Student: The target is a bacterial DUF1425 domain-containing protein: MARRWIMLMLTAVFLAACAGTAPNVLHVQAGPGGLSSKKEEINDRGLARRIAFGEVSIRPLDLGSSMEAQVVLQNTSSRDVVFEYRFIWYDAAGFELSTVTSWIPAGLSGKEARGFKSTAPGPNAVSFRCMVRNLRPLTDTGS

The starting antibody Fv is: VH: QVQLVQSGAEVKKPGASVKVSCKAFGYTFTRYVIHWVRQAPGQGLEWVGWIYPYNGNTNYAQKFQGRVTMTRDTSISTAYMELSRLRSDDTAVYYCARGRGMFFDLDIWGQGTMVTVSS VL: DIQMTQSPSSVSASVGDRVTIACRASESIDFFLNWYQQRPGKAPQLLIYAADSLRSGVPSRFSGSGSGTDFTLTINSLQPEDFATYYCQQGKNGIATFGGGTKLEIK

Co-folded model of the target and the binder:
């Protein structure tokens, strides 16, 4: 009885995760002195019409042994929205360095632009992906 | 400035080994991958493999597995490629190049090292 | 293993012409394709990364396009210094694979 309800709850969570399209991804390569290049991968066009990737800023930390990145996300619609985001950092060989990869819930008011930050997990990080998924309107009961 | 400087030309006999060096200047050597790419006279570019100086990890093209060894000395910002059991068809210019990671683009190249294998 | 096929193997063109070079991957590499120029006797130089992104300092007459398996390098208004061999290279799977090259000869 309890195991069947757990399976139902896990199924509902799994279906919600699987029901979302692949995330929209900003691929960012850091070079000497900061941002070297970036490329958008748009997998969810509806999300892209409402959440735009904005300015990328990178600053050195710990005497240059690490860095902090900021990606501006802008809600281009007039409606308040909620979504999930995350940053995943990589070394120059393409190996994932991030140890915490959970999706982070966030919200943006209509027309709001906000900087979202992440710190590189170690001195060998050279790139990251900023991912956004599961956009939905903020419900009246969520205030 | 950012650059890669390679060791000089080598002439070898079949069956010998060659070790080419690649010294990095102007950037943090351990941050980026060093690729090795060769070009036989009149031929295209052929990827040999890469070394990641941060930890010494390597990845070799299948064709060279068992004959190539890539190493580095982080104290002098230098990568090495050693190719053993040389044959005449190993005659080529050997380049080192810096790989930036995300797109595996090779943005800085050494000047090349000519290796001639003849009897 | 991903194979990269480049065509044509050579092309002759005049200054001012538009030249198009094709590169095909044996399976999808998304946008993980890079283009290089190699002048005679010189090391290759990166022109374009991530299919369509110009490296800083590369003239705007160069452009790249494509995704998945089919990619194109275009040179608009060919200049004398563009006489070179051009290589594509895929970078998707933690290795690098070059195309066979396209030699561009100026008439």
């Amino acid at each position: 009885m309890a195991r069947r309800w757990i399976m139902l709850m896990l199924t509902a969570v799994f279906l919600a995760a699987c029901a979302g399209t692949a995330p929209n991804v900003l691929h960012v390569q850091a070079g000497p002195g900061g941002l070297s290049s970036k490329k958008e991968e748009i997998n969810d066009r509806g999300l892209a019409r409402r959440i735009a990737f904005g300015e990328v800023s990178i600053r050195p930390l710990d005497l240059g042994s690490s860095m902090e990145a900021q990606v501006v996300l802008q809600n281009t619609s007039s409606r308040d929205v909620v979504f999930e985001y995350r940053f995943i950092w990589y070394d120059a060989a393409g190996f994932e360095l991030s140890t915490v990869t959970s999706w982070i819930p966030a919200g943006l008011s209509g027309k709001e632009a906000r900087g979202f930050k992440s710190t590189a997990p170690g001195p060998n990080a050279v790139s990251f992906r900023c991912m956004v998924r599961n956009l939905r309107p903020l419900t009246d009961t969520g205030s | 400035q950012v650059q890669l400087v390679q060791s000089g030309a080598e002439v070898k006999k079949p069956g010998a080994s060659v070790k080419v060096s690649c010294k990095a200047f102007g950037y943090t050597f351990t941050r980026y991958v060093i690729h090795w790419v060769r070009q036989a006279p009149g031929q295209g570019l052929e990827w040999v493999g890469w070394i990641y100086p941060y930890n010494g990890n390597t990845n070799y093209a299948q064709k060279f597995q068992g004959r190539v060894t890539m190493t580095r000395d982080t104290s002098i910002s230098t990568a090495y490629m050693e190719l053993s059991r040389l044959r005449s068809d190993d005659t080529a210019v050997y380049y080192c190049a810096r790989g930036r990671g995300m797109f595996f683009d090779l943005d800085i190249w050494g000047q090349g090292t000519m290796v001639t294998v003849s009897s | 293993d991903i194979q990269m096929t480049q065509s044509p193997s050579s092309v002759s063109a005049s200054v001012g012409d538009r030249v198009t070079i094709a590169c095909r991957a044996s399976e999808s590499i998304d946008f993980f394709l890079n283009w290089y120029q190699q002048r005679p006797g010189k090391a290759p130089q990166l022109l374009i990364y991530a299919a369509d992104s110009l490296r800083s300092g590369v003239p705007s007459r160069f452009s790249g396009s494509g995704s998945g398996t089919d990619f194109t390098l275009t040179i608009n208004s060919l200049q004398p210094e563009d006489f070179a061999t051009y290589y594509c290279q895929q970078g998707k799977n933690g290795i690098a694979t070059f195309g066979g090259g396209t030699k561009l000869e100026i008439k």

Tutor: None of these antibodies has been made or assayed, so every structure and binding effect is a prediction.

Student: With each chain numbered sequentially, what does light-chain A50D do?

Tutor: It is predicted to impair binding severely. The backbone of this CDR-L2 alanine hydrogen-bonds to target K39. Aspartate might seem a natural partner for lysine, but the variant has no reliable modelled placement. Perhaps a larger, charged group cannot fit so close to the target.

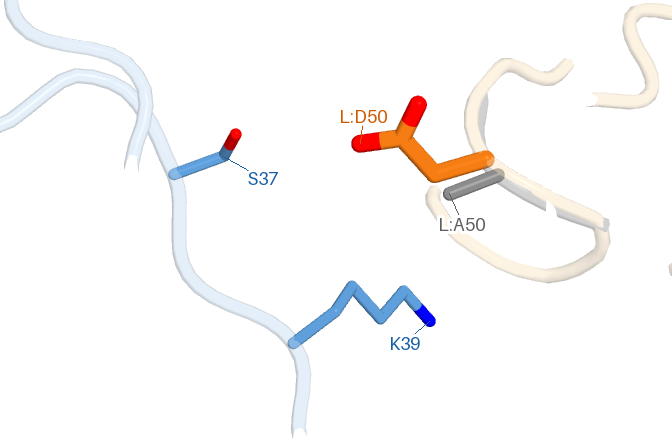
Light-chain A50D beside target S37 and K39, with the old side chain gray, the new one orange and target residues blue. The close-ups each come from a single predicted structure, whose polar contacts are dashed; the text counts only contacts that most of the models share.

Student: What about heavy-chain F103D with light-chain F31E?

Tutor: The pair is expected to reduce affinity sharply. Both phenylalanines rest against target H27 and K39, and the light-chain one also meets E41. The new contacts are uncertain, but the acids probably sacrifice broad packing surfaces, and target E41 may repel the glutamate.

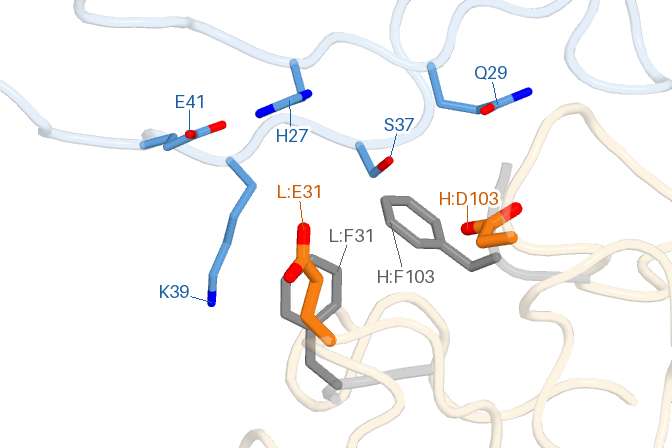
Heavy-chain F103D and light-chain F31E with target H27, K39 and E41.

Student: And heavy-chain Y52S together with D105Y?

Tutor: That is predicted to be highly deleterious. Heavy-chain Y52 lies against target D91 and A93, while heavy-chain D105 has no consistent partner. No dependable complex emerges, so either losing one ring or accommodating the other could be responsible.

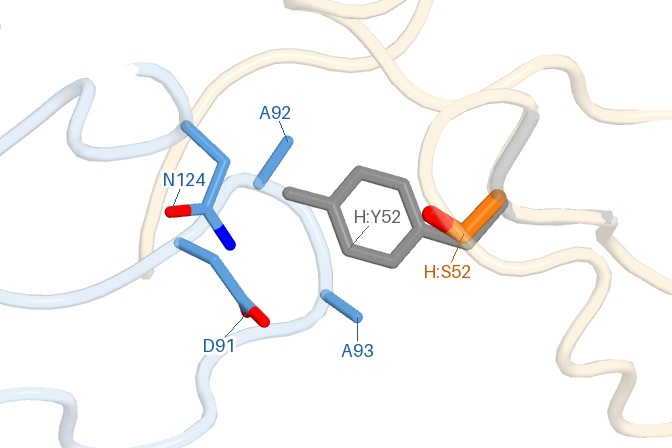
Heavy-chain Y52S, overlaid on the earlier pose, near target D91, A92 and A93.

Student: How do heavy-chain R100H and M102W fare in CDR-H3?

Tutor: The variant is far less likely to bind, by the model. The arginine hydrogen-bonds to target S36, and the methionine fits among target H27, Q29, S127 and R129. Rigid rings may suit this space poorly, though their placement is too uncertain to tell.

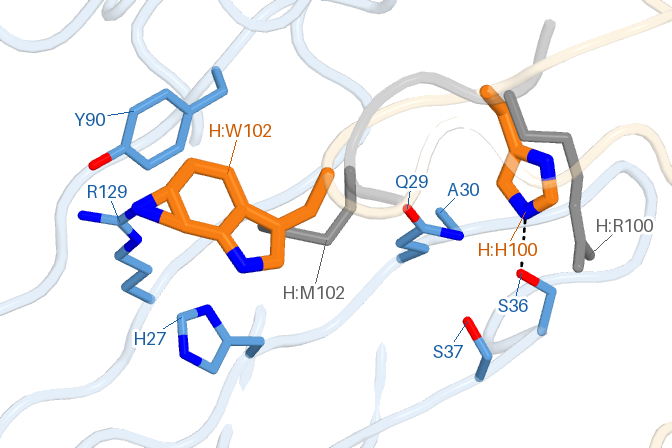
Heavy-chain R100H and M102W among target H27, Q29, S36 and R129.

Student: What happens with heavy-chain F103R alone?

Tutor: It is predicted to be very harmful, so the starting sequence remains the working design. The ring that covers target H27 and K39 is gone, and no convincing arrangement replaces it. Arginine presumably packs less well and brings positive charge near the lysine.

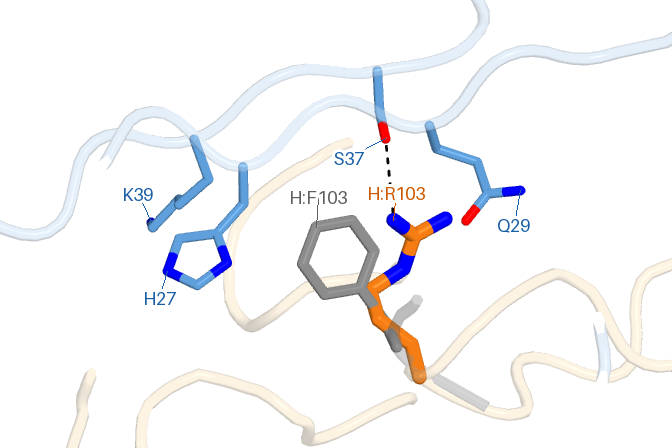
Heavy-chain F103R beside target H27, Q29 and K39.

Student: Suppose the step combines heavy-chain R100L and light-chain G94M.

Tutor: This is predicted to improve binding, and both mutations enter the working design. Leucine trades the hydrogen bond to target S36 for packing against Q29. In CDR-L3, methionine reaches the target's loop residues G94 and F95, where glycine makes no lasting contact. Heavy-chain M102 also gains target F128, and light-chain A50 settles against target K39. Added nonpolar contact plausibly helps, but neither mutation can take sole credit.

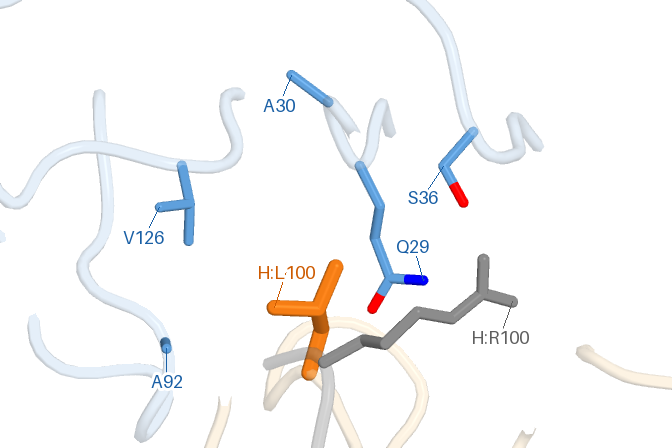
Heavy-chain R100L with target Q29, S36 and V126.

Student: What does heavy-chain R31K do on that background?

Tutor: It is predicted to be neutral, and arginine stays. Either side chain leans on target V126, probably through its hydrocarbon stem. An added contact between heavy-chain F103 and target K38 brings no evident advantage.

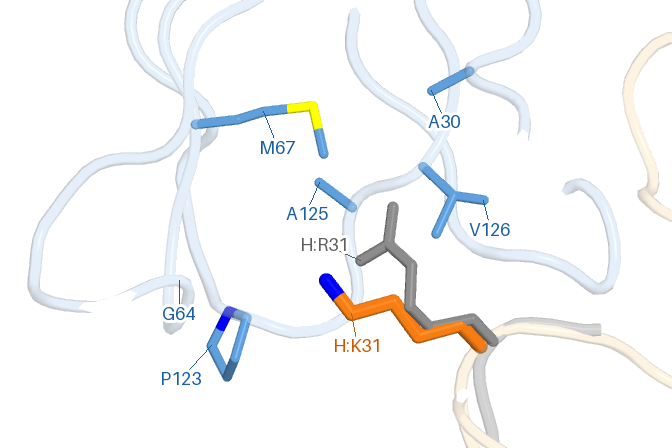
Heavy-chain R31K near target A30, A125 and V126.

Student: And light-chain S53Q?

Tutor: It is expected to enhance affinity and is carried forward. Serine only grazes target K38 and K39, whereas glutamine lies against K39. Its extra length seems to close a gap while keeping a polar tip suited to these charged neighbours. Heavy-chain M102 and F103 also pick up target V28 and K38, respectively.

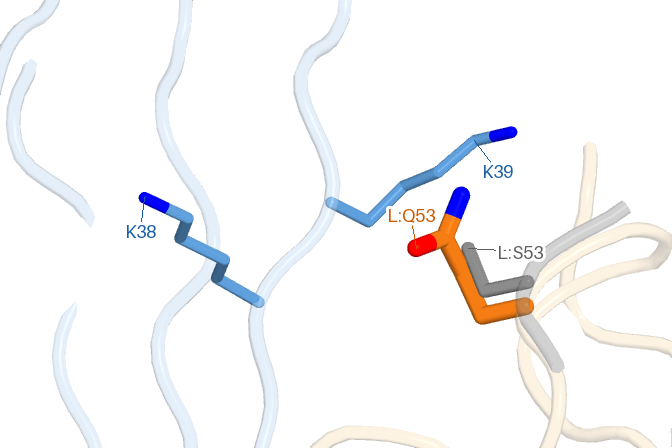
Light-chain S53Q beside target K38 and K39.

Student: How about light-chain F31R with D52W?

Tutor: Together they are predicted to impair binding greatly. They remove the ring against target H27, K39 and E41, along with the aspartate's salt bridge to K39. The variant cannot be placed reliably, but losing an acid and adding a base probably makes a poor setting for that lysine.

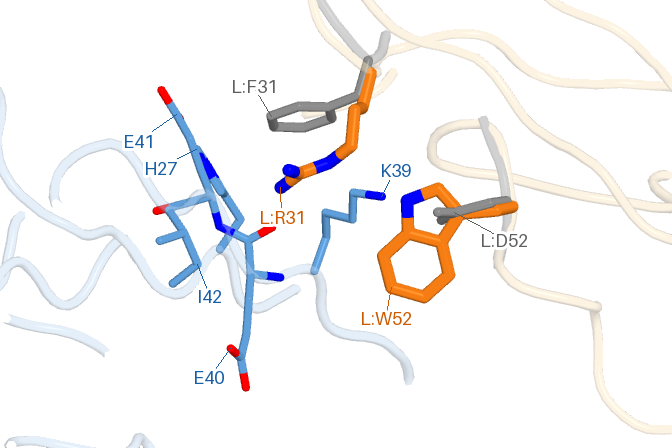
Light-chain F31R and D52W, overlaid on the earlier pose, with target H27, K39 and E41.

Student: What comes of heavy-chain Y52N plus M102W?

Tutor: That step is predicted to be strongly deleterious. Asparagine scarcely reaches the target's D91–A93 loop, which tyrosine covers. Tryptophan keeps the backbone hydrogen bond to target Q29, adds one to H27 and meets Y90, but gives up V28, S127 and F128. Heavy-chain L100 also loses its backbone bond to target Q29. The losses apparently outweigh the gains.

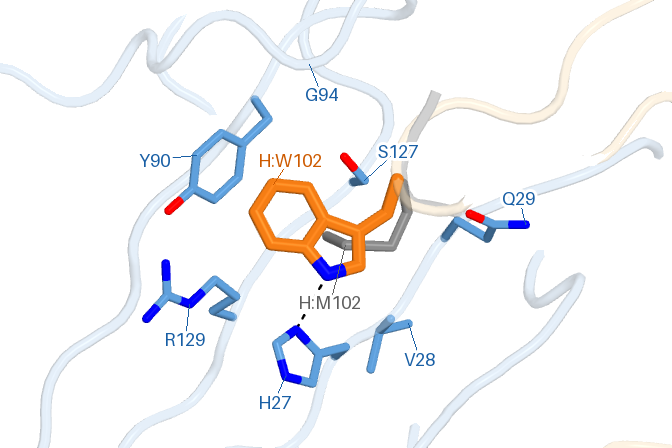
Heavy-chain M102W among target H27, Q29, Y90 and R129.

Student: And heavy-chain M102V with light-chain F31L?

Tutor: By the model, this variant is much less likely to bind. Its geometry is unresolved, but short, branched valine probably cannot match methionine's reach across target H27–Q29 and S127–R129. Leucine also lacks the flat face that phenylalanine offers target H27, K39 and E41.

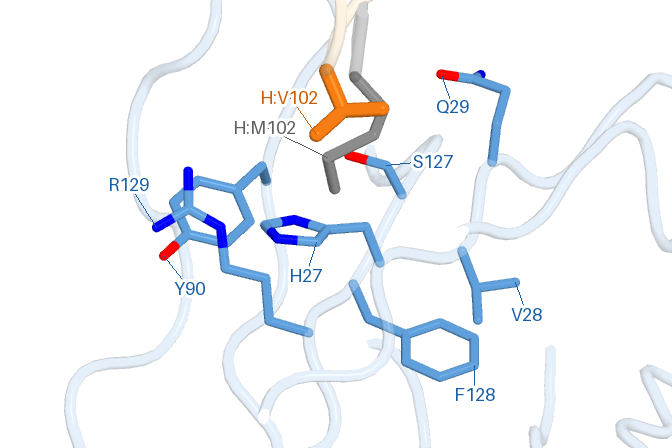
Heavy-chain M102V with target H27, Q29, S127 and R129.

Student: What if light-chain F31L is paired with heavy-chain R31L instead?

Tutor: That is expected to reduce affinity, though less drastically. The heavy-chain leucine still touches target V126, while the light-chain leucine keeps target K39 and E41 but loses H27. CDR-H3 contacts with target V28 and K38 disappear too. This suggests that the ring matters, and that valine adds harm in the previous step, though neither effect is isolated.

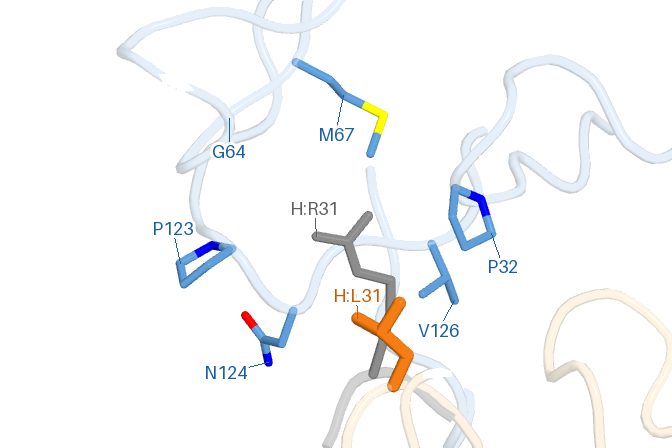
Heavy-chain R31L near target P123, N124 and V126.

Student: How do heavy-chain G99S and M102E turn out?

Tutor: They are predicted to be beneficial, and both join the working design. Glutamate exchanges methionine's broad packing for a salt bridge to target R129 and contact with Y90, keeping the backbone bond to Q29. Serine only brushes target A92. Heavy-chain G101 and R31 gain hydrogen bonds to the backbones of target A92 and A30, respectively, while some packing elsewhere is lost. Charge pairing is an attractive explanation, but serine may also reshape the loop.

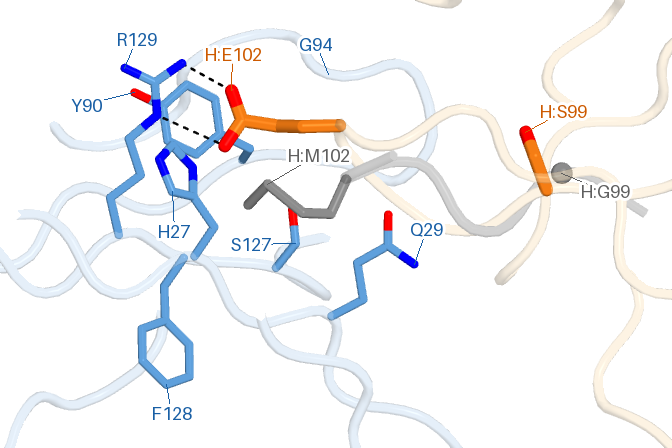
Heavy-chain G99S and M102E with target Q29, Y90 and R129.

Student: What about heavy-chain Y52F and Y54D in CDR-H2?

Tutor: The combination is predicted to be very harmful. Phenylalanine preserves the packing against target D91 and A92, and aspartate replaces tyrosine's packing against target N124 with a hydrogen bond. These modest contact changes do not explain so large a drop.

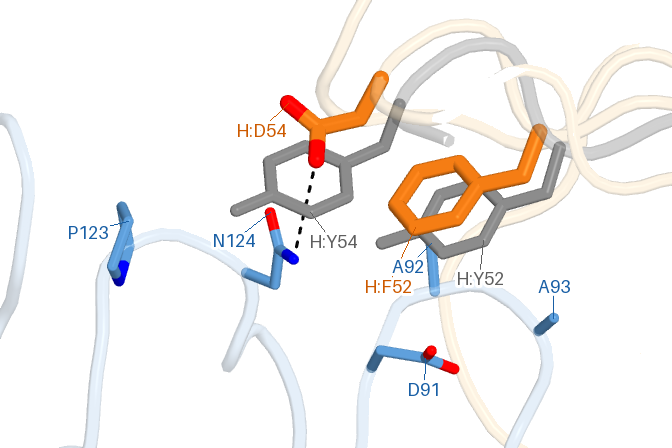
Heavy-chain Y52F and Y54D beside target D91, A92 and N124.

Student: And heavy-chain F103I by itself?

Tutor: It is expected to reduce affinity steeply. Phenylalanine now spans target H27, Q29, S37, K38 and K39, whereas isoleucine holds only Q29. Heavy-chain E102 also loses its backbone bond to target Q29. Being hydrophobic appears insufficient here; the ring's breadth probably matters, which also fits the arginine and aspartate variants.

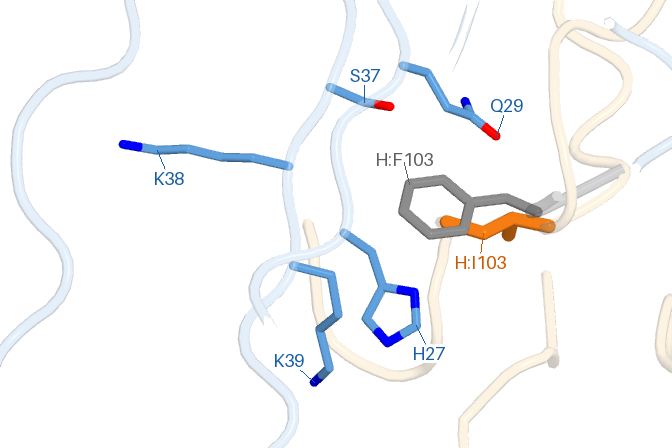
Heavy-chain F103I among target H27, Q29, S37, K38 and K39.

Student: What follows from heavy-chain Y52R with Y54N?

Tutor: This is predicted to impair binding. Arginine forms a salt bridge with target D91 and shifts from A92 to A93, while asparagine hydrogen-bonds to N124 in place of ring packing. Polar groups must shed water to pair up, so the new bonds may not repay the loss of both tyrosines.

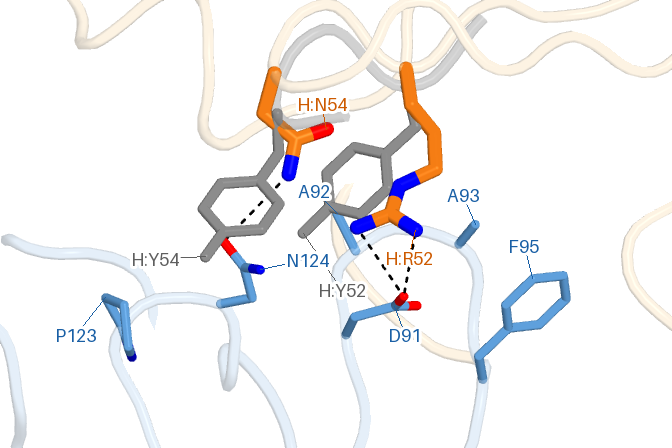
Heavy-chain Y52R and Y54N with target D91, A93 and N124.

Student: How does light-chain M94Y compare?

Tutor: It is predicted to be harmless but no better, so methionine stays. Tyrosine leaves target F95 to lie against target A93 and G94, hydrogen-bonding to the latter's backbone, while light-chain Q53 loses target K39. The exchanges seem to cancel.

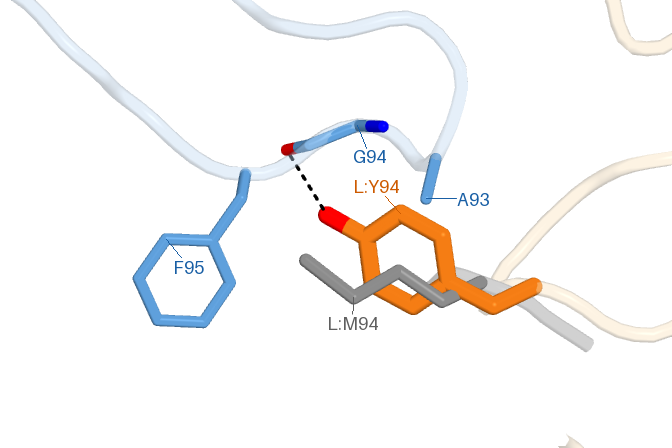
Light-chain M94Y beside target A93, G94 and F95.

Student: Which design comes out best overall?

Tutor: The one carrying heavy-chain G99S, R100L and M102E with light-chain S53Q and G94M. It is predicted to bind far better than the start: VH: QVQLVQSGAEVKKPGASVKVSCKAFGYTFTRYVIHWVRQAPGQGLEWVGWIYPYNGNTNYAQKFQGRVTMTRDTSISTAYMELSRLRSDDTAVYYCARSLGEFFDLDIWGQGTMVTVSS VL: DIQMTQSPSSVSASVGDRVTIACRASESIDFFLNWYQQRPGKAPQLLIYAADQLRSGVPSRFSGSGSGTDFTLTINSLQPEDFATYYCQQGKNMIATFGGGTKLEIK

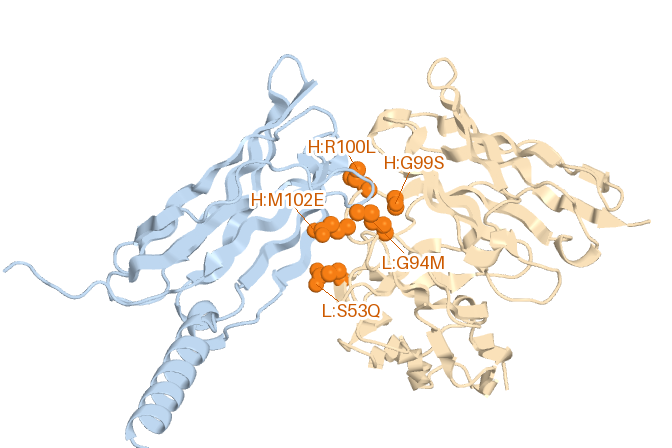
The whole final complex, with the target pale blue, the binder pale orange and side chains that differ from the start as orange spheres.

Student: So what does this target want from a binder?

Tutor: The predictions favor a CDR-H3 whose backbone hydrogen-bonds to target Q29 and A92, with the broad ring of heavy-chain F103 across the target's strands. They favor an acid at heavy-chain 102 facing target R129, and nonpolar side chains at heavy-chain 100 and light-chain 94, where tyrosine also serves. The support for those gains comes from paired mutations.

Around target K39, the preferred light-chain arrangement is an aromatic ring at 31, a small residue at 50, an acid at 52 and glutamine's reach at 53. Against the target loops bearing D91 and N124, tyrosines at heavy-chain 52 and 54 fare best.

The predictions argue against replacing heavy-chain F103, putting an acid at light-chain 50, or using combinations with tryptophan or valine at heavy-chain 102. They also discourage giving up aromatic packing merely to gain a hydrogen bond or salt bridge.